Side-chain replacements in a minibinder against a Saccharopolyspora anti-anti-sigma factor

A methionine projects from a helix of this Saccharopolyspora anti-anti-sigma factor, forming with a nearby valine a greasy patch among acidic side chains. A 93-residue minibinder is modelled with its strands laid across that patch. None of the binders described here has been made or assayed, so all structures and effects on binding are predictions.

Target sequence: MPFAEFGRTEVPAPRTERSAEDLAPKAEKLSLRTTRPAPGVIVIEAAGILDMNSATQFAEAVRAHLTAATRTAVLDLSGLSFLSTDGVVVLMEAGHRALMRQANLVLVSQNRIVDRLLGILDITDRFTYASTADAAISAADATPALGEPVSRL

Starting binder sequence: DFYFHYLESNGVVLILMAGKNKKGDLLLIVSLARNGRRRTLILKAPKGDERAHRAAEREAIRFLRRLLREAGIEDEEEIVRRYAEAIREVRAQ

Computed backbone of the complex, before any changes:
């Protein structure tokens, strides 16, 4: 890909990335909130648009908050209004990072857009799901062993 | 299983994946982020379709080379070689 596609012509100029102009009225973007409801449990809530422009923000949040102390990472995607293939990539990255740390990754989707895209790619079984963040947190307290990979074959 | 390669250098994040989904289809993922924007190619080729598998490999490698050159990554040939080897290993499963 030409540099112009990455950062010059198609991609917003460096000064406009995450600038007030990118937040212009009526523009939707990704909103993230991280909480730690229990020892070893993190919850990352995502709302809005997870696409080529916001996937990095999401990935950075996962990398920053999924630590060696994490037993379970809950990704609450129920608030997403759009998910692109760029978003799927960073979800799969999150799964890999959880596996490397022997942590469980749990998706809370309640979101047909997320479920549909994962289904089209036939990778639904690569993730563990919970109906709500509260259910995921409760299940984490019941999980007997650390190190079980968050994956499905 | 699922090949995963992560590289972060000079403000570039590269993610390469190769594996098979639950139906046994070949799934190839090439994704590179720079300056807050990500470019992604996902290719799915049906189980047992060798022609589709070869076409998917060629397209994934072409896309990867383009991204690496545009990002100024000097290790292009080594990165491409390793991914091509990973793809062939997955196909042989």
């Amino acid at each position: 890909m030409p540099f112009a596609e990455f950062g010059r012509t198609e991609v917003p100029a460096p000064r406009t990335e995450r600038s007030a102009e990118d937040l212009a009225p009526k523009a939707e973007k990704l909103s993230l909130r991280t909480t730690r409801p229990a020892p070893g449990v993190i919850v990352i809530e995502a709302a809005g648009i997870l696409d080529m422009n916001s996937a990095t923000q999401f990935a950075e949040a996962v990398r920053a908050h999924l630590t060696a102390a994490t037993r379970t990472a809950v990704l609450d995607l129920s608030g997403l209004s759009f998910l692109s293939t760029d978003g799927v990539v960073v979800l799969m990255e999150a799964g890999h990072r959880a596996l490397m740390r022997q942590a469980n990754l749990v998706l809370v989707s309640q979101n047909r857009i997320v479920d549909r895209l994962l289904g089209i790619l036939d990778i639904t079984d690569r993730f563990t799901y919970a109906s709500t963040a509260d259910a995921a947190i409760s299940a984490a307290d019941a999980t007997p062993a650390l190190g079980e990979p968050v994956s499905r074959l | 299983d699922f090949y995963f390669h992560y590289l972060e250098s000079n403000g570039v994040v590269l993610i390469l994946m190769a594996g098979k989904n639950k139906k046994g289809d070949l799934l190839l993922i090439v994704s590179l982020a720079r300056n807050g924007r990500r470019r992604t190619l996902i290719l799915k080729a049906p189980k047992g379709d060798e022609r589709a598998h070869r076409a998917a490999e060629r397209e994934a490698i072409r896309f990867l080379r383009r991204l690496l050159r545009e990002a100024g990554i000097e290790d292009e040939e080594e990165i491409v070689r390793r991914y091509a080897e990973a793809i062939r290993e997955v196909r042989a499963q």

At the start, binder Phe2, Met17 and Ile29 gather around that methionine, target Met92, while binder Ile15, Ser31 and Thr40 meet target Val89. The binder's fourth strand runs from target Met52, past Asp86, to the loop carrying Asp122. Each variant is compared with the parent, meaning the best design up to that point.

Ile29Tyr, in the binder's third strand, ranks far lower than the starting design. The isoleucine rests against target Met92, whereas the tyrosine variant cannot be placed reliably on the target. A large ring with a polar tip probably fits this nonpolar spot poorly.

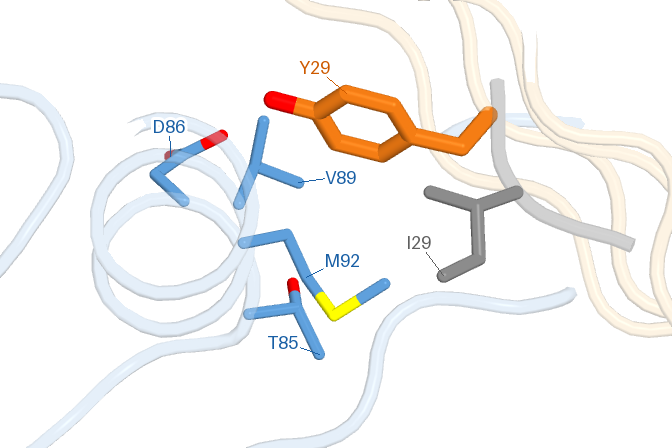
Ile29Tyr, with the old side chain in gray, the new one in orange, and target Thr85, Asp86, Val89 and Met92 in blue. In every panel, a dashed line is a polar contact in that particular model; some don't hold up in repeat predictions, and the text doesn't count them.

With Asp1Glu and Arg39Pro together, predicted binding is much weaker. In the parent, binder Asp1 has no lasting target contact and Arg39 only grazes target Asp86, yet the variant has no dependable binding mode. Proline lacks a backbone NH and may distort the fourth strand, although the two replacements are not separated.

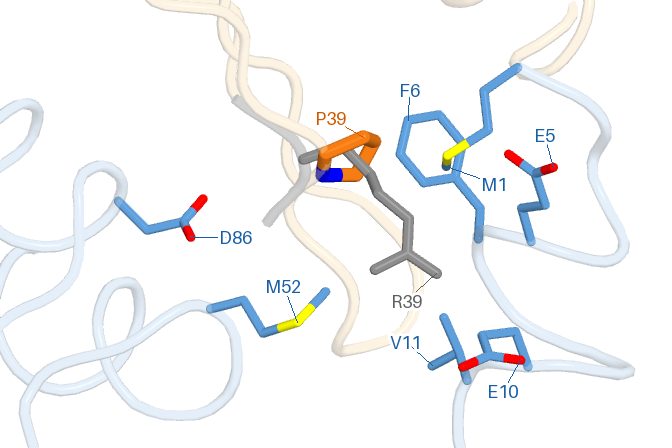
Arg39Pro overlaid on the parent's pose, with target residues including Met52 and Asp86.

Leu32Tyr with Glu70His ranks higher, and this variant becomes the parent. Binder position 32, in the third strand, and position 70, in the first helix, make no persistent target contact before or after. Elsewhere, binder Asp1 gains a salt bridge to target Arg126. The local contacts do not explain the improvement, and neither replacement can take the credit alone.

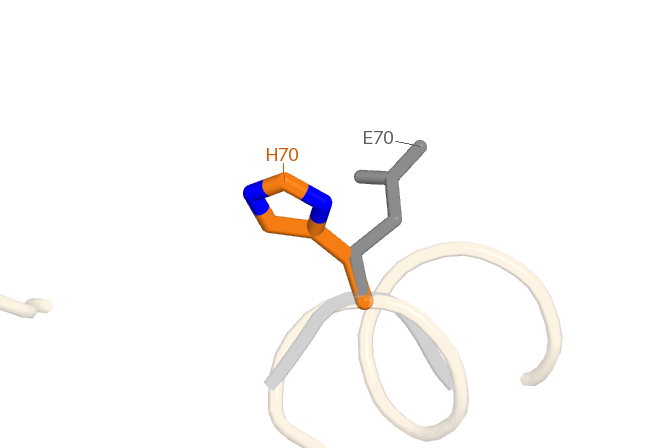
Glu70His, with the old binder overlaid on the new pose and no target residue near enough to draw.

Thr40Gln is predicted to diminish binding sharply. From the middle of the binder's fourth strand, the threonine nestles among target Thr85, Asp86 and Val89 and hydrogen bonds to Asp86. With glutamine, no convincing complex forms. Glutamine can also hydrogen bond, but it is probably too long for such close quarters.

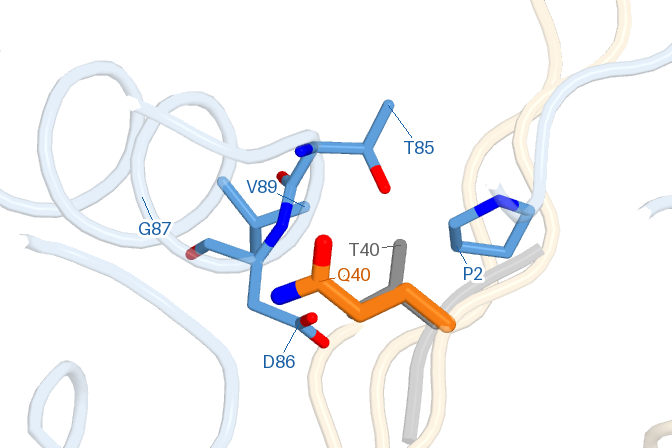
Thr40Gln overlaid on the parent's pose, near target Thr85, Asp86 and Val89.

The pair Ile42Glu and Lys44Leu ranks far lower. In the parent, both fourth-strand positions make backbone hydrogen bonds with the target's N-terminal stretch, at Pro2, Ala4 and Phe6. Binder Ile42 also lies against target Phe3, Thr85 and Leu121, while binder Lys44 forms salt bridges with target Glu5 and Asp122 and a hydrogen bond to the Ile120 backbone. In the variant the binder shifts: its glutamate keeps target Thr85 and pairs with Arg18, and its leucine merely brushes target Pro14. The new salt bridge appears a poor exchange for that network.

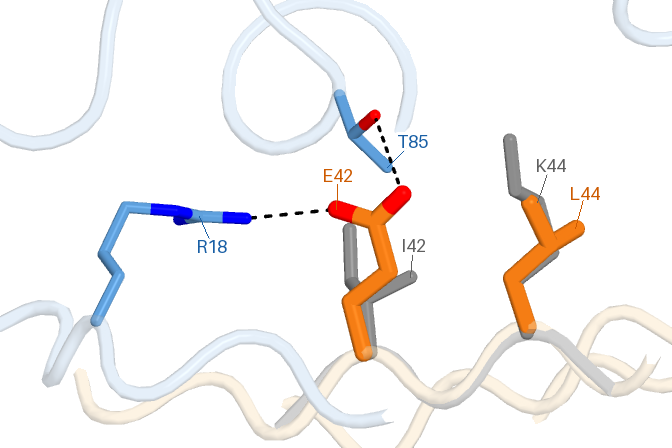
Ile42Glu and Lys44Leu, with the old binder overlaid on the new pose, near target Arg18 and Thr85.

Lys44Asp alone is predicted to be very harmful. The aspartate holds none of the lysine's contacts, the binder moves, and its Asn21 loses a hydrogen bond to the backbone of target Leu121. A short acidic side chain is likely repelled by target Glu5 and Asp122, the same groups that attract lysine.

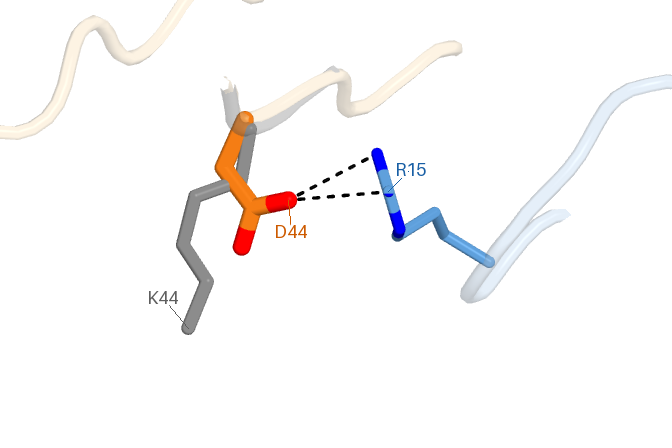
Lys44Asp, with the old binder overlaid on the new pose, near target Arg15.

Arg38Glu makes predicted binding far weaker. Binder Arg38, early in the fourth strand, shares a backbone hydrogen bond with target Met52 and leans on target Ala55, Asp86 and Val90. The glutamate variant has no well-defined placement, plausibly because it brings a negative charge up to Asp86.

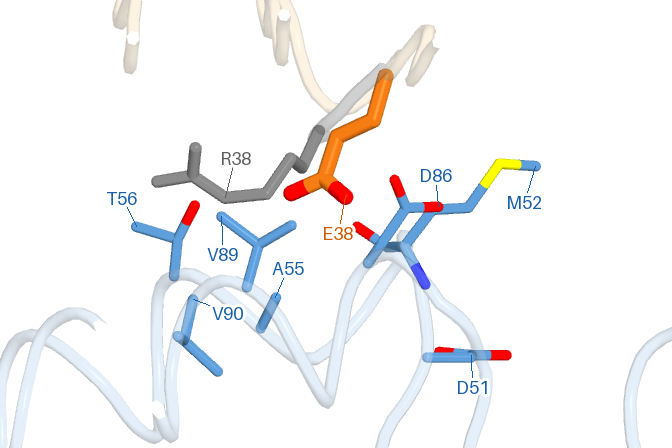
Arg38Glu among target residues including Met52, Ala55, Asp86 and Val90.

Combining Phe2Ile with Lys44Gln gives a much lower ranking. Binder Phe2, in the opening loop, contacts target Met92 and Arg126 in the parent, but the variant's position is too uncertain to assign contacts. Loss of the aromatic ring, loss of the lysine's charge, or both could be responsible.

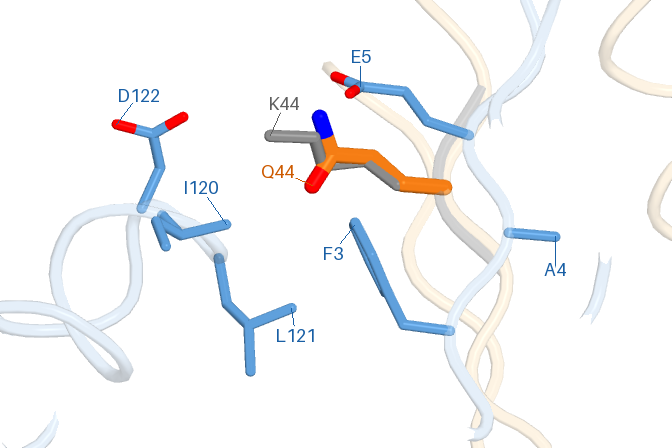
Lys44Gln overlaid on the parent's pose, near target Phe3, Glu5, Ile120 and Asp122.

Ile29Leu is predicted to weaken binding greatly. The isoleucine's contact with target Met92 gives way to a complex that cannot be modelled with confidence. Leucine matches isoleucine in size and greasiness, so this result and the tyrosine one suggest that shape matters here, perhaps along with the preference of beta-branched residues for strands.

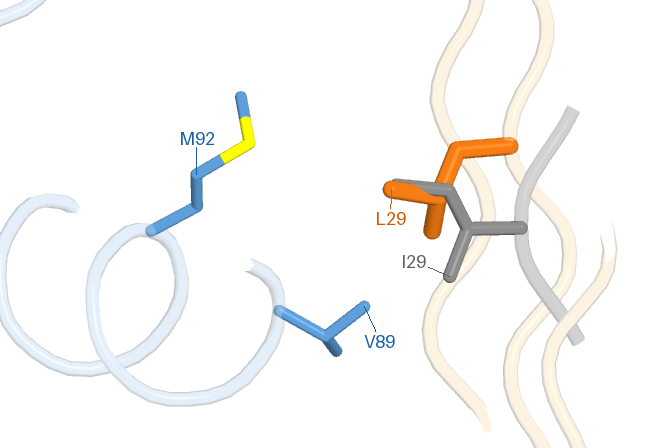
Ile29Leu beside target Val89 and Met92.

Arg37Gly with Lys44Arg ranks far below the parent. In a shifted pose, the glycine gives up the contact of binder Arg37 with target Met52, and the new arginine only skims target Phe6. Positive charge alone may be insufficient at position 44, but glycine could equally loosen the fourth strand.

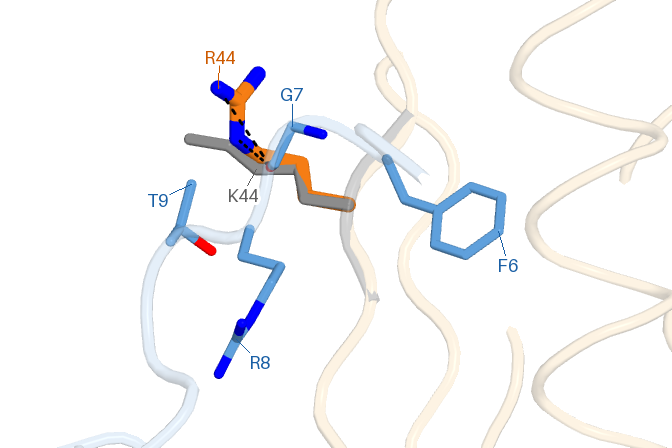
Lys44Arg, with the old binder overlaid on the new pose, near target Phe6, Gly7, Arg8 and Thr9.

Arg38Met is predicted to boost binding and is carried forward in the new parent. Methionine retains the backbone hydrogen bond with target Met52 and the contacts with Ala55 and Asp86, though not Val90. Binder Tyr6, Met17 and Ile29 gain contacts with target Arg63, Glu93 and Val89 respectively, while binder Thr40 loses its backbone hydrogen bond to target Asp86. Taken with the glutamate result, this suggests that position 38 benefits from a long nonpolar chain, needs no positive charge and tolerates a negative one poorly.

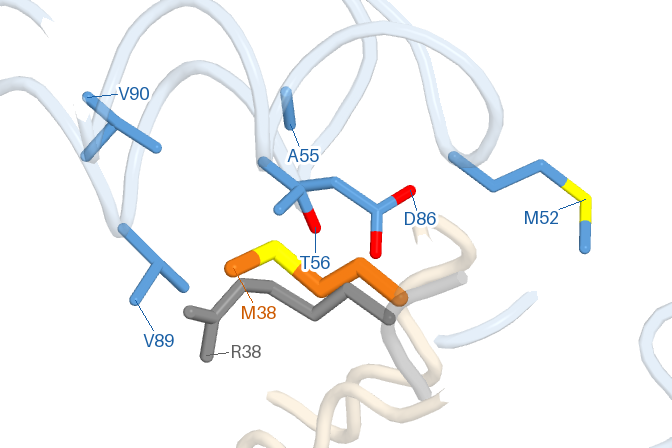
Arg38Met with target Met52, Ala55, Thr56, Asp86, Val89 and Val90.

Arg37Lys is predicted to be harmless but brings no gain, so the parent stays. Lysine lies against target Met52 as arginine does, and either long, basic side chain seems to serve.

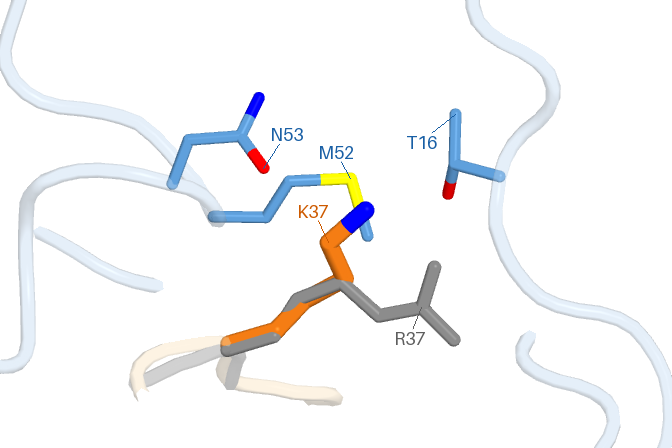
Arg37Lys, with the old binder overlaid on the new pose, near target Thr16, Met52 and Asn53.

For Phe4Asn with Lys44Leu, predicted binding is much weaker. Binder Phe4, in the first strand, spans target Glu93 and His96, whereas asparagine reaches only His96. The leucine loses the lysine's salt bridges and hydrogen bonds, leaving faint contacts with the target's N-terminal stretch and Ile120 as the binder slips. Both variants containing Lys44Leu fare badly, which casts suspicion on it, although neither isolates it.

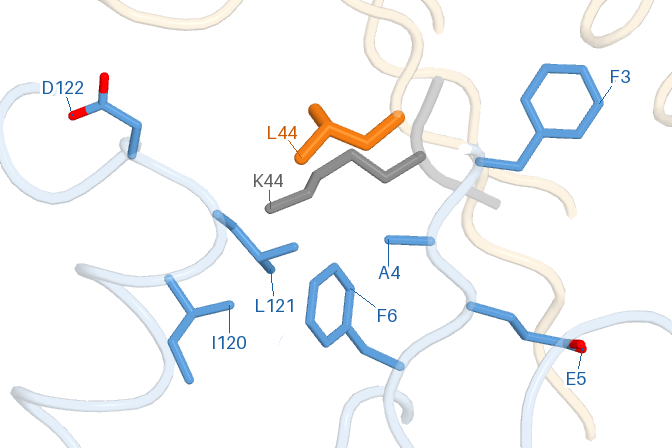
Lys44Leu with target residues including Phe3, Glu5, Phe6, Ile120 and Asp122.

Arg37Lys with Pro46Lys ranks about level with the parent and is not kept. Binder Lys37 now only brushes target Met52, Asn53 and Thr56. In the loop after the fourth strand, the proline's contact with target Phe6 becomes a glancing one with lysine. Close contact seems dispensable at both positions.

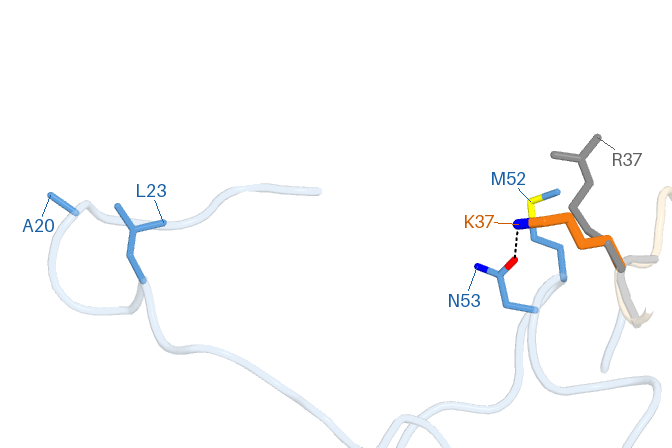
Arg37Lys with target Ala20, Leu23, Met52 and Asn53.

Ala45Met leaves predicted binding essentially unchanged, and the parent is retained. The alanine, late in the fourth strand, lightly touches target Phe6, while methionine finds no stable partner. Binder Met38 picks up target Val90, and binder Ile42 loses target Phe3 and its backbone bonds to Pro2 and Ala4. The contacts do not show why those losses cost so little.

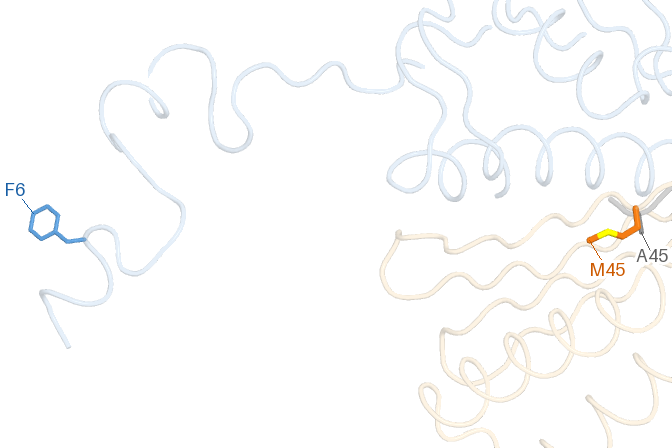
Ala45Met beside target Phe6.

Together, Arg37Tyr and Thr40Leu are predicted to be severely harmful. In the parent these positions meet target Met52 and the helix around Asp86, but the variant settles into no trustworthy arrangement. Leucine is bulkier than threonine and cannot make its side-chain hydrogen bond. That would fit the glutamine result, though the tyrosine may contribute.

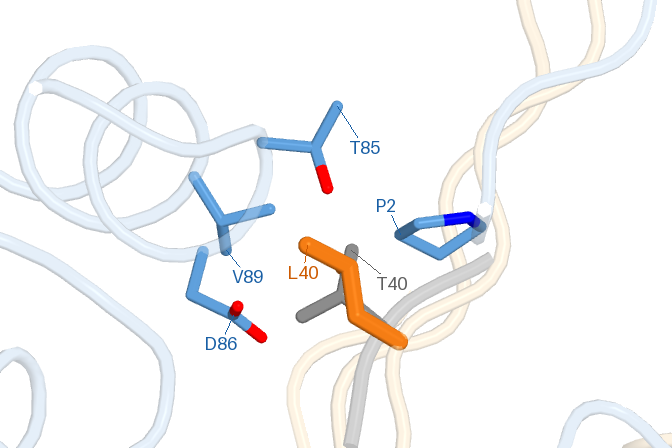
Thr40Leu overlaid on the parent's pose, near target Pro2, Thr85, Asp86 and Val89.

The best design of the series carries Leu32Tyr, Arg38Met and Glu70His. It ranks far higher than the start, and its interface is predicted with confidence.

Final binder sequence: DFYFHYLESNGVVLILMAGKNKKGDLLLIVSYARNGRMRTLILKAPKGDERAHRAAEREAIRFLRRLLRHAGIEDEEEIVRRYAEAIREVRAQ

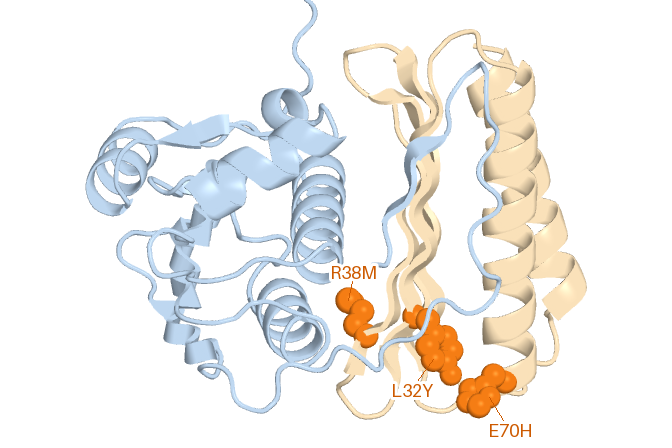
The whole final complex, with the target in pale blue, the binder in pale orange and the side chains that differ from the start as orange spheres.

Against this target, the predictions favor a binder strand that makes backbone hydrogen bonds with target Met52 at one end and the target's N-terminal stretch at the other. Along that strand they favor methionine at 38, a small hydroxyl-bearing threonine at 40 beside target Asp86, and lysine at 44 between target Glu5 and Asp122. On the third strand they favor isoleucine at 29, over target Val89 and Met92. The binder's nonpolar Phe2, Phe4 and Ile42 also look worth keeping, though each is replaced only alongside Lys44. Its Tyr32 and His70 are supported only as a pair.

The predictions leave room for lysine at binder positions 37 and 46 and methionine at 45. They disfavor acids at 38 or 44, a longer side chain at 40, and tyrosine or even leucine at 29. On the less direct evidence of paired replacements, they also argue against other substitutes for Lys44 and against proline or glycine in the fourth strand.